Student: The target is a putative PIN-family toxin from Chloroflexota, possibly just one domain: MLRVVLDTNQFVSSVLVRQGLPAQVLDAWRRREFLLITSPFIIAEIRSTLSYPRIRRKYPLTDDDVERLVTLLEQDALVVPDELDVTGAIPADPTDDMVLACAVEGQADLIVSGDHHLLSLGEYQGIPIVTAREFLERLQTAP

The starting binder is a nanobody: DVQLVESGGGLVQPGGSLRLSCAASESDFRFLPIAWYRQGPGEQRELVAVIYPRGGTKYADSVKGRFTISRDNAKNMVYLLMSNLRPEDTAVYYCNRGSRAPWGQGTQVTVSS

Predicted structure:
Amino acid sequence: MLRVVLDTNQFVSSVLVRQGLPAQVLDAWRRREFLLITSPFIIAEIRSTLSYPRIRRKYPLTDDDVERLVTLLEQDALVVPDELDVTGAIPADPTDDMVLACAVEGQADLIVSGDHHLLSLGEYQGIPIVTAREFLERLQTAP
Amino acid sequence: DVQLVESGGGLVQPGGSLRLSCAASESDFRFLPIAWYRQGPGEQRELVAVIYPRGGTKYADSVKGRFTISRDNAKNMVYLLMSNLRPEDTAVYYCNRGSRAPWGQGTQVTVSS
């Protein structure tokens, strides 16, 4: 079973968008087709992102909905403790370092992201960084 | 909505010291990397220092050896101790958890020459 980190915005898109690639990623997780690796940092970022006024105006989310989602993550994903020291250079955005640290600590097979900064790395310590399309293609072709 | 609030700026002579504070109200603060940025007159905002949840730190080359970032997770505080200040350190200083998060008002540091 593939061990997969979804970056914050990838997971948020998968929860909010009802059709297309983000929805397919969530459906694959619900079907237990991969092991989701996450961390207290990523969960905190998900909670924060789903609380943004622009998100709450567009989607009918309540605080209770967000807390139920966080509980689901804590129960059904593998939550690494964020104990690994950051290994990246000083970046424009230190949140990318936290996603990479989660993947290393959780021994992820791949990182799924739509973020150009992460995607431009190609890989980190042997862990490929791929789009949702590439990820879903790998799931479809796995024996 | 979560806000990070900067304080501790002021006017200081070259060679002086200041300690900036970053206060958070967010309950998940202890899981977040926090960074100090600065923006001088007519300049782009630049990263100065980062502290990660476990206490690892990184510094811009221009401040290494003079600035120290630290955190107190029990108080939801991050500090920037600035020593041996120079006129070129004059800027508005901001704390943030990433360049994509909303910016606060910042705190002005002026090093007069």

Numbering each chain sequentially, without an antibody scheme, where do they meet?

Tutor: The target offers a helical face around Phe41, Ala44 and Glu45, an acidic loop running through Asp85 to Pro91, and a patch around Pro94, Asp97 and Met98. Every structure and binding change here is computed, with no measurement to confirm it.

Student: The binder's CDR2 Tyr52 rests on target Pro94, Asp97 and Met98, hydrogen-bonding to Asp97. How does Tyr52→Trp change affinity?

Tutor: It probably lowers it. The design has no reliable pose, but tryptophan is bulkier and lacks the hydroxyl, so it may fit poorly.

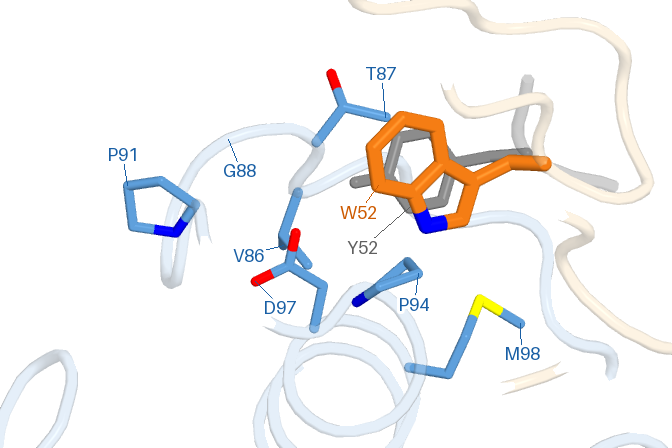
Tyr52→Trp near target Pro94, Asp97 and Met98, with the old side chain gray, the new orange and the target blue. Here and below, any dashes link polar atoms that lie close in one sampled model; some don't hold up in repeat predictions, and the text doesn't count them.

Student: Asp28 in CDR1 touches target Ala44 and forms a salt bridge with Arg47, while Ser99 in CDR3 grazes target Asp93. How do Asp28→His and Ser99→Asp together affect the favourability of binding?

Tutor: It is predicted to stay about the same. His28 meets target Ser48, and Asp99 makes little contact. Binder Tyr37 gains a hydrogen bond while binder Arg100 loses a salt bridge, so the changes may cancel.

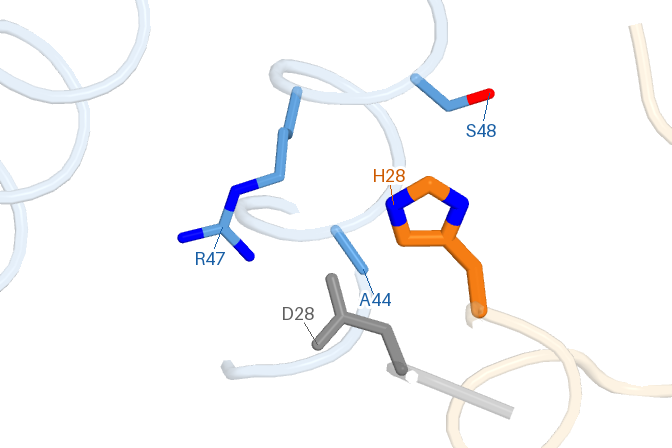
Asp28→His near target Ala44, Arg47 and Ser48.

Student: True or false: Tyr52→Val, replacing the ring on target Pro94, would outperform the parent sequence.

Tutor: False, it is predicted to do far worse. No dependable pose emerges; valine is presumably too short to cover that patch.

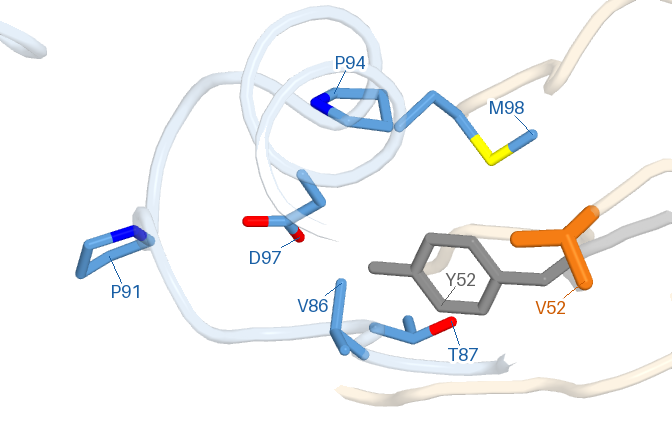
Tyr52→Val near target Pro94, Asp97 and Met98.

Student: Asp28→Phe removes the charge facing target Arg47. How should it rank against the parent sequence?

Tutor: About level, by prediction. The ring lies on target Ala44 and Ser48, suggesting the salt bridge is dispensable.

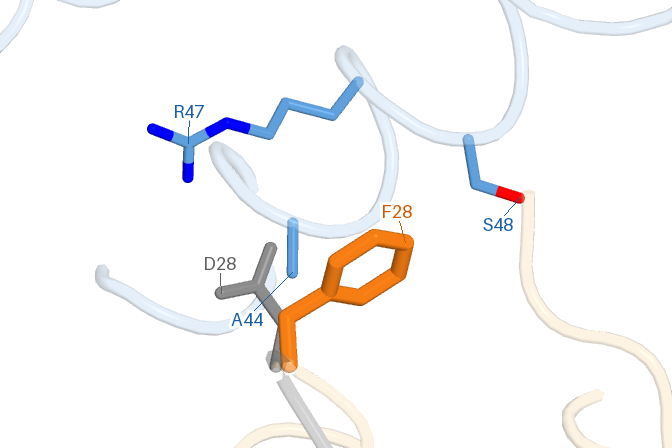
Asp28→Phe near target Ala44, Arg47 and Ser48.

Student: How does Asp28→Gly, deleting that same side chain, change affinity?

Tutor: It probably leaves it about unchanged. Gly28 makes no lasting contact, though binder Arg54 and Lys58 gain some. Position 28 seems to contribute little.

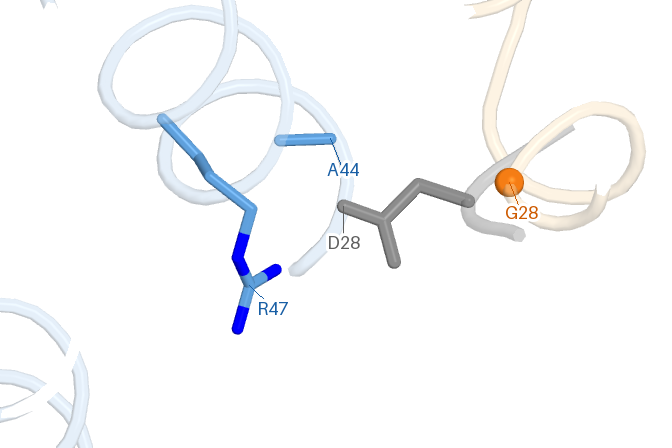
Asp28→Gly near target Ala44 and Arg47.

Student: With Tyr52→Met, a flexible chain replaces the ring bonded to target Asp97. Is binding more or less favourable?

Tutor: Less, the prediction says. The pose is uncertain, but hydrophobicity alone apparently cannot replace tyrosine.

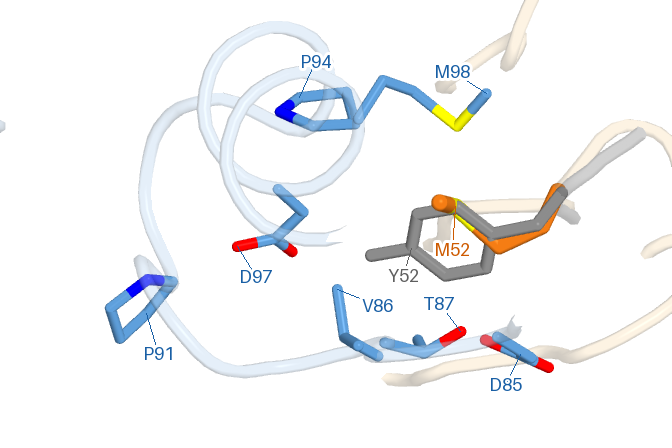
Tyr52→Met near target Pro94, Asp97 and Met98.

Student: In CDR2, Lys58 brushes target Ala89 and Ile90, and Tyr59 brushes Ile90. True or false: Lys58→Leu with Tyr59→Thr would beat the parent sequence.

Tutor: False, they are expected to roughly tie. Leu58 settles against target Thr87 and Gly88, while Thr59 loses touch. Perhaps only marginal contacts are being traded.

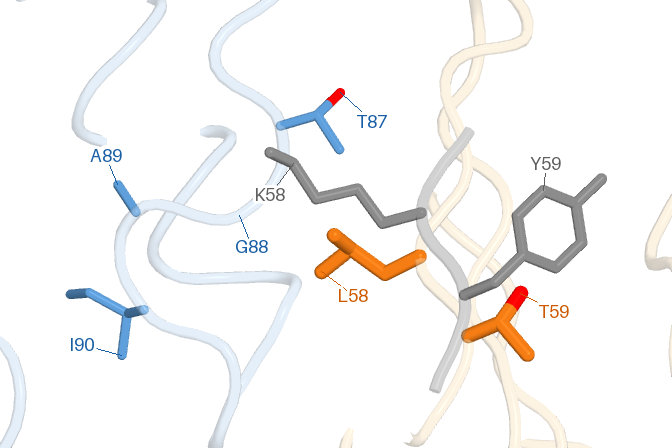
Lys58→Leu and Tyr59→Thr near target Thr87, Gly88 and Ile90.

Student: Gly56 in CDR2 has no consistent contact with the target. Where should Gly56→Arg rank?

Tutor: Above the parent sequence in predicted binding, so it is carried forward. Arg56 forms a salt bridge with target Asp85, and binder Arg54 gains a hydrogen bond to the target's Pro81 backbone. A long, positive side chain plausibly suits this acidic loop.

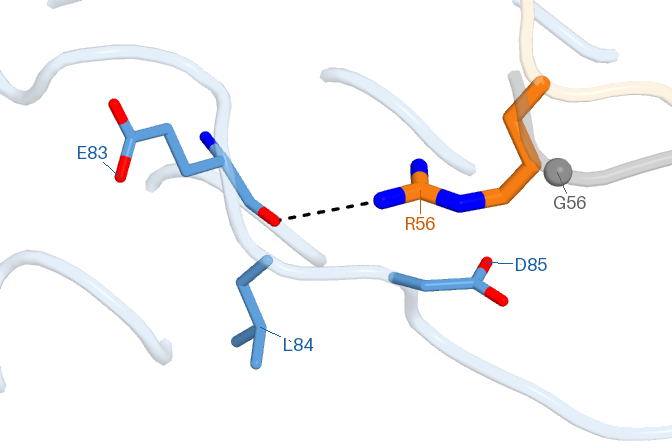
Gly56→Arg near target Glu83, Leu84 and Asp85.

Student: Gly98 in CDR3 lightly touches target Asp93 and Thr95. What does Gly98→Lys do to affinity?

Tutor: It probably lowers it. Lysine pairs with target Glu45 and contacts Thr95, but binder Ser99 loses its hydrogen bond to target Asp93. Adding a side chain may distort CDR3.

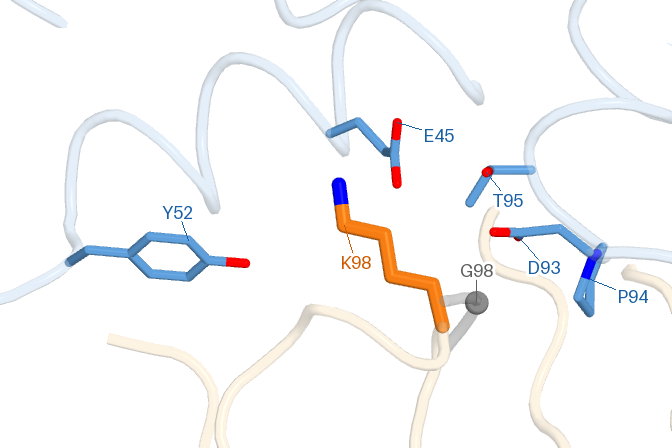
Gly98→Lys near target Glu45, Asp93 and Thr95.

Student: Tyr52→Thr keeps a hydroxyl at the position bonded to target Asp97. How is the favourability of binding affected?

Tutor: It falls sharply in the prediction. Thr52 holds no stable contact, and binder Arg56 loses its salt bridge. The hydroxyl likely needs the ring's reach.

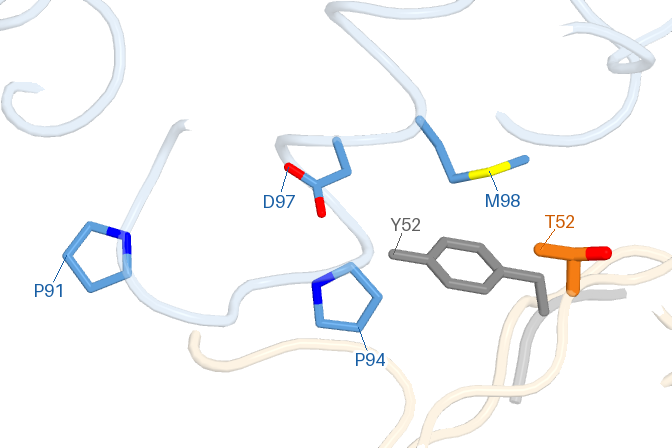
Tyr52→Thr near target Pro94, Asp97 and Met98.

Student: Phe31 in CDR1 sits on target Ala44, and Arg97 in CDR3 bonds to target Glu45 and the target's own Tyr52. True or false: Phe31→Trp with Arg97→Thr would outperform the parent sequence.

Tutor: False, the design is expected to underperform. Trp31 lies on target Pro40, Thr97 only grazes target Thr95, and binder Arg56 loses its salt bridge. Lost charge pairs could explain it, but neither mutation can be blamed alone.

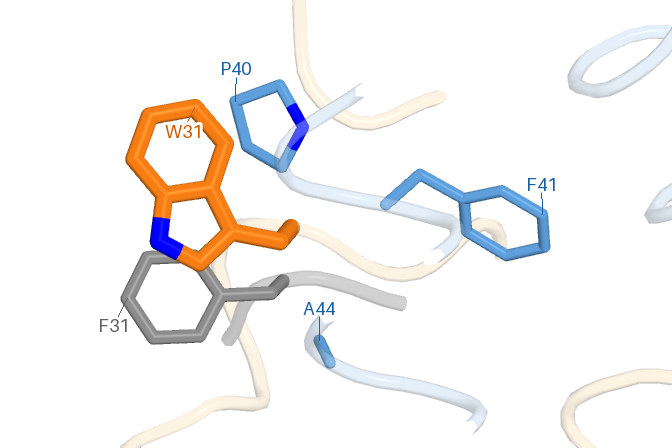
Phe31→Trp near target Pro40, Phe41 and Ala44.

Student: Leu32 in CDR1 leans on target Phe41. How should Leu32→Ile rank?

Tutor: Higher in predicted binding, and it joins Arg56 in the parent sequence. Ile32 only skims target Phe41 and Glu45, so the contacts don't explain the gain.

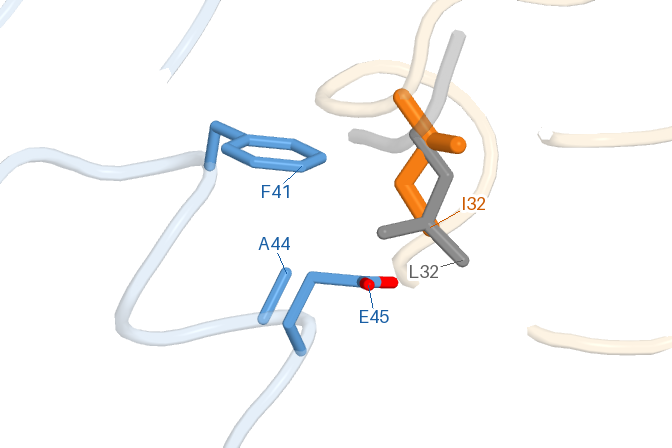
Leu32→Ile near target Phe41, Ala44 and Glu45.

Student: Arg56 pairs with target Asp85. How does the reversion Arg56→Gly change affinity?

Tutor: It probably lowers it. Glycine scarcely reaches target Asp85 and Thr87, and the salt bridge disappears. That supports arginine's contribution, so it stays.

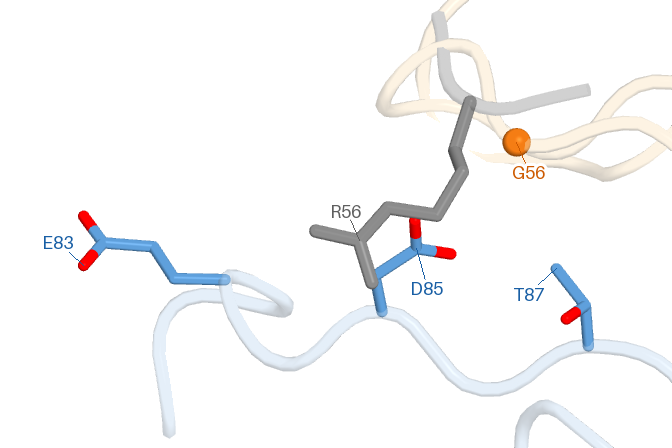
Arg56→Gly near target Glu83, Asp85 and Thr87.

Student: Gly98 lies lightly against target Asp93, Pro94 and Thr95. How does Gly98→Gln affect the favourability of binding?

Tutor: It is predicted to drop steeply. Glutamine hydrogen-bonds to target Thr95, and other bonds appear elsewhere, so the contacts don't account for it. The loop may need glycine's smallness or flexibility.

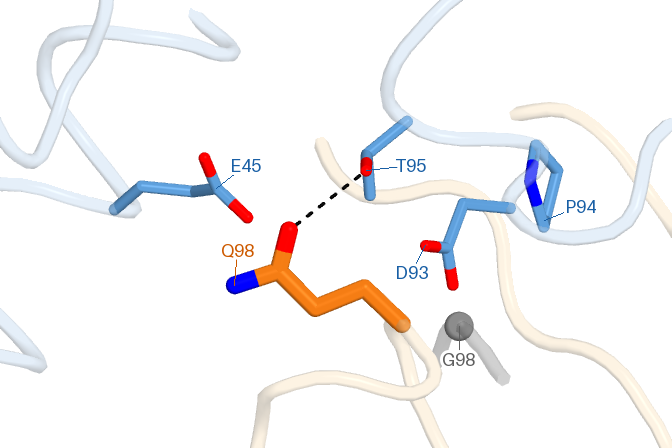
Gly98→Gln near target Asp93, Pro94 and Thr95.

Student: Pro33 in CDR1 nestles against target Phe41, Pro94 and Met98. Arg100 in CDR3 forms salt bridges with target Asp93, Asp96 and Asp115. True or false: Pro33→Ala with Arg100→Asn would beat the parent sequence.

Tutor: False, it is predicted to fall far behind. Ala33 keeps only faint contact, while Asn100 hydrogen-bonds to target Asn9 and Arg54 instead. Lost hydrophobic packing, lost charge pairing or both could be responsible.

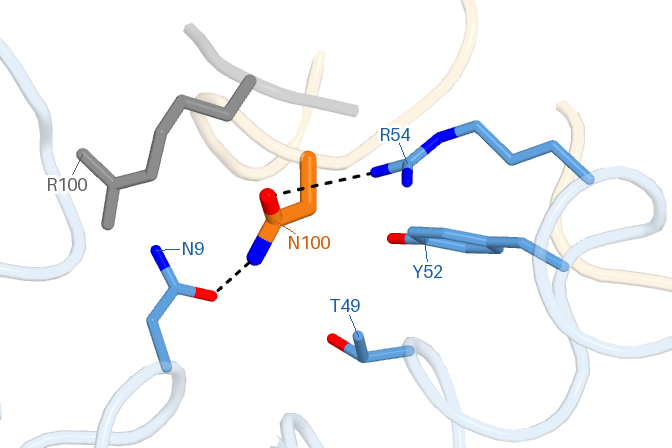
Arg100→Asn near target Asn9, Tyr52 and Arg54, with the old binder laid onto the new pose.

Student: Gly98→Leu puts a hydrophobic group where glycine skirts target Pro94 and its neighbours. Where should it rank?

Tutor: Far below the parent sequence in predicted binding. Leucine contacts target Pro94, but binder Arg100 loses its aspartate salt bridges. Charged, polar and hydrophobic replacements all fare worse, suggesting that CDR3 needs glycine here.

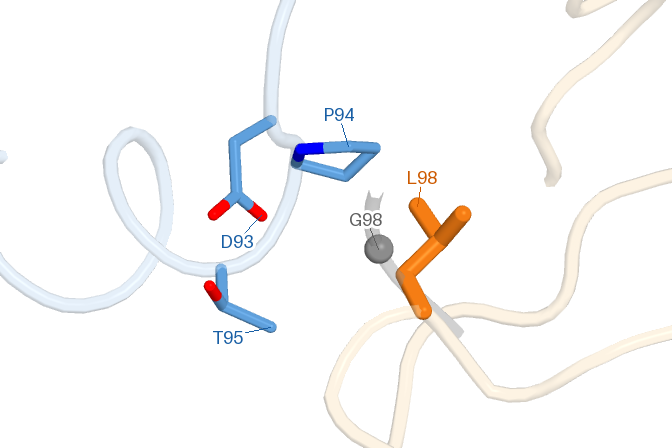
Gly98→Leu near target Asp93, Pro94 and Thr95.

Student: Asp28 touches target Ala44 and pairs with Arg47, while Ile32 skims target Phe41 and Glu45. How do Asp28→Glu and Ile32→Phe together change affinity?

Tutor: They probably raise it, and both are carried forward. Glu28 keeps the same contacts, and Phe32 fits against target Phe41, Ala44 and Glu45. CDR2 gains contacts while CDR3 loses some polar ones. The larger ring may cover the helix better, though no design separates the two mutations.

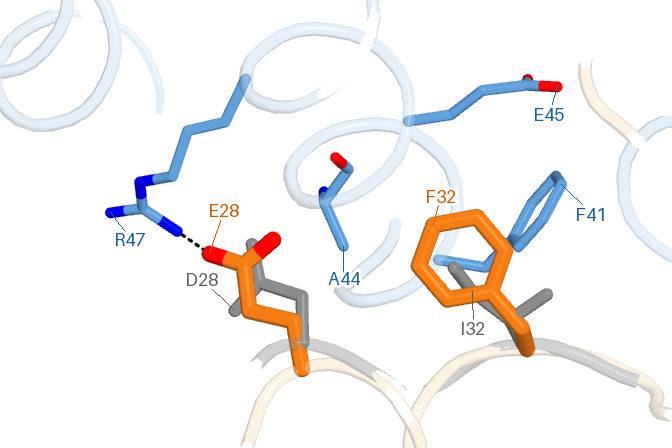
Asp28→Glu and Ile32→Phe near target Phe41, Ala44, Glu45 and Arg47.

Student: Binder Tyr52 still rests on target Pro94 and bonds to Asp97. How does Tyr52→Asn affect the favourability of binding?

Tutor: It is expected to go down. Asn52 has no persistent contact, and binder Arg56 and Lys58 slip off target Thr87. Like the other replacements, asparagine lacks the hydroxyl-tipped ring that seems to fit here.

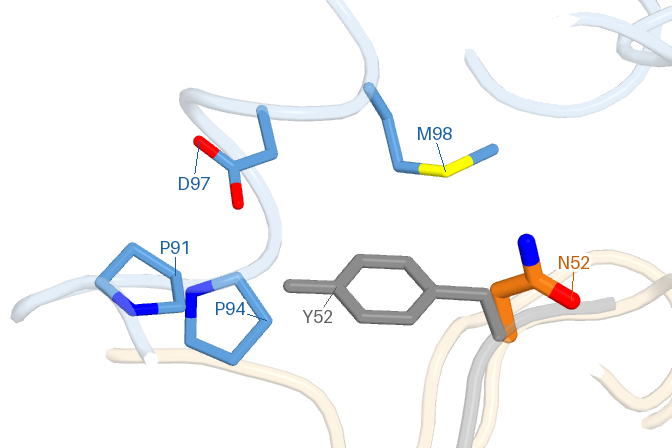
Tyr52→Asn near target Pro94, Asp97 and Met98.

Student: Which design is best overall?

Tutor: The one carrying Asp28→Glu, Leu32→Phe and Gly56→Arg, predicted to bind far better than the start, with a confidently modelled interface: DVQLVESGGGLVQPGGSLRLSCAASESEFRFFPIAWYRQGPGEQRELVAVIYPRGRTKYADSVKGRFTISRDNAKNMVYLLMSNLRPEDTAVYYCNRGSRAPWGQGTQVTVSS

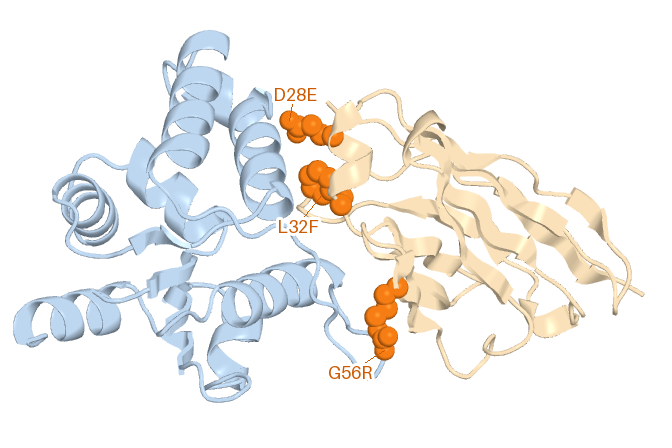
The final complex, with the target pale blue, the binder pale orange and side chains differing from the start as orange spheres.

Student: What does this target want from a binder?

Tutor: The predictions favor tyrosine at binder position 52, covering target Pro94 and hydrogen-bonding to Asp97. They favor hydrophobic rings in CDR1, with Phe31, Phe32 and Pro33 spanning the target's Phe41 helix, although the evidence for those residues comes from paired mutations. The target's acidic loop suits positive side chains: binder Arg56 lies along Asp85 and Thr87, and binder Arg54 pairs with Glu83.

Binder position 28 is tolerant, and 58 and 59 appear so too. The predictions argue against replacing binder Tyr52 or Gly98, even when the replacement makes a new contact, and suggest caution about removing the CDR3 arginines.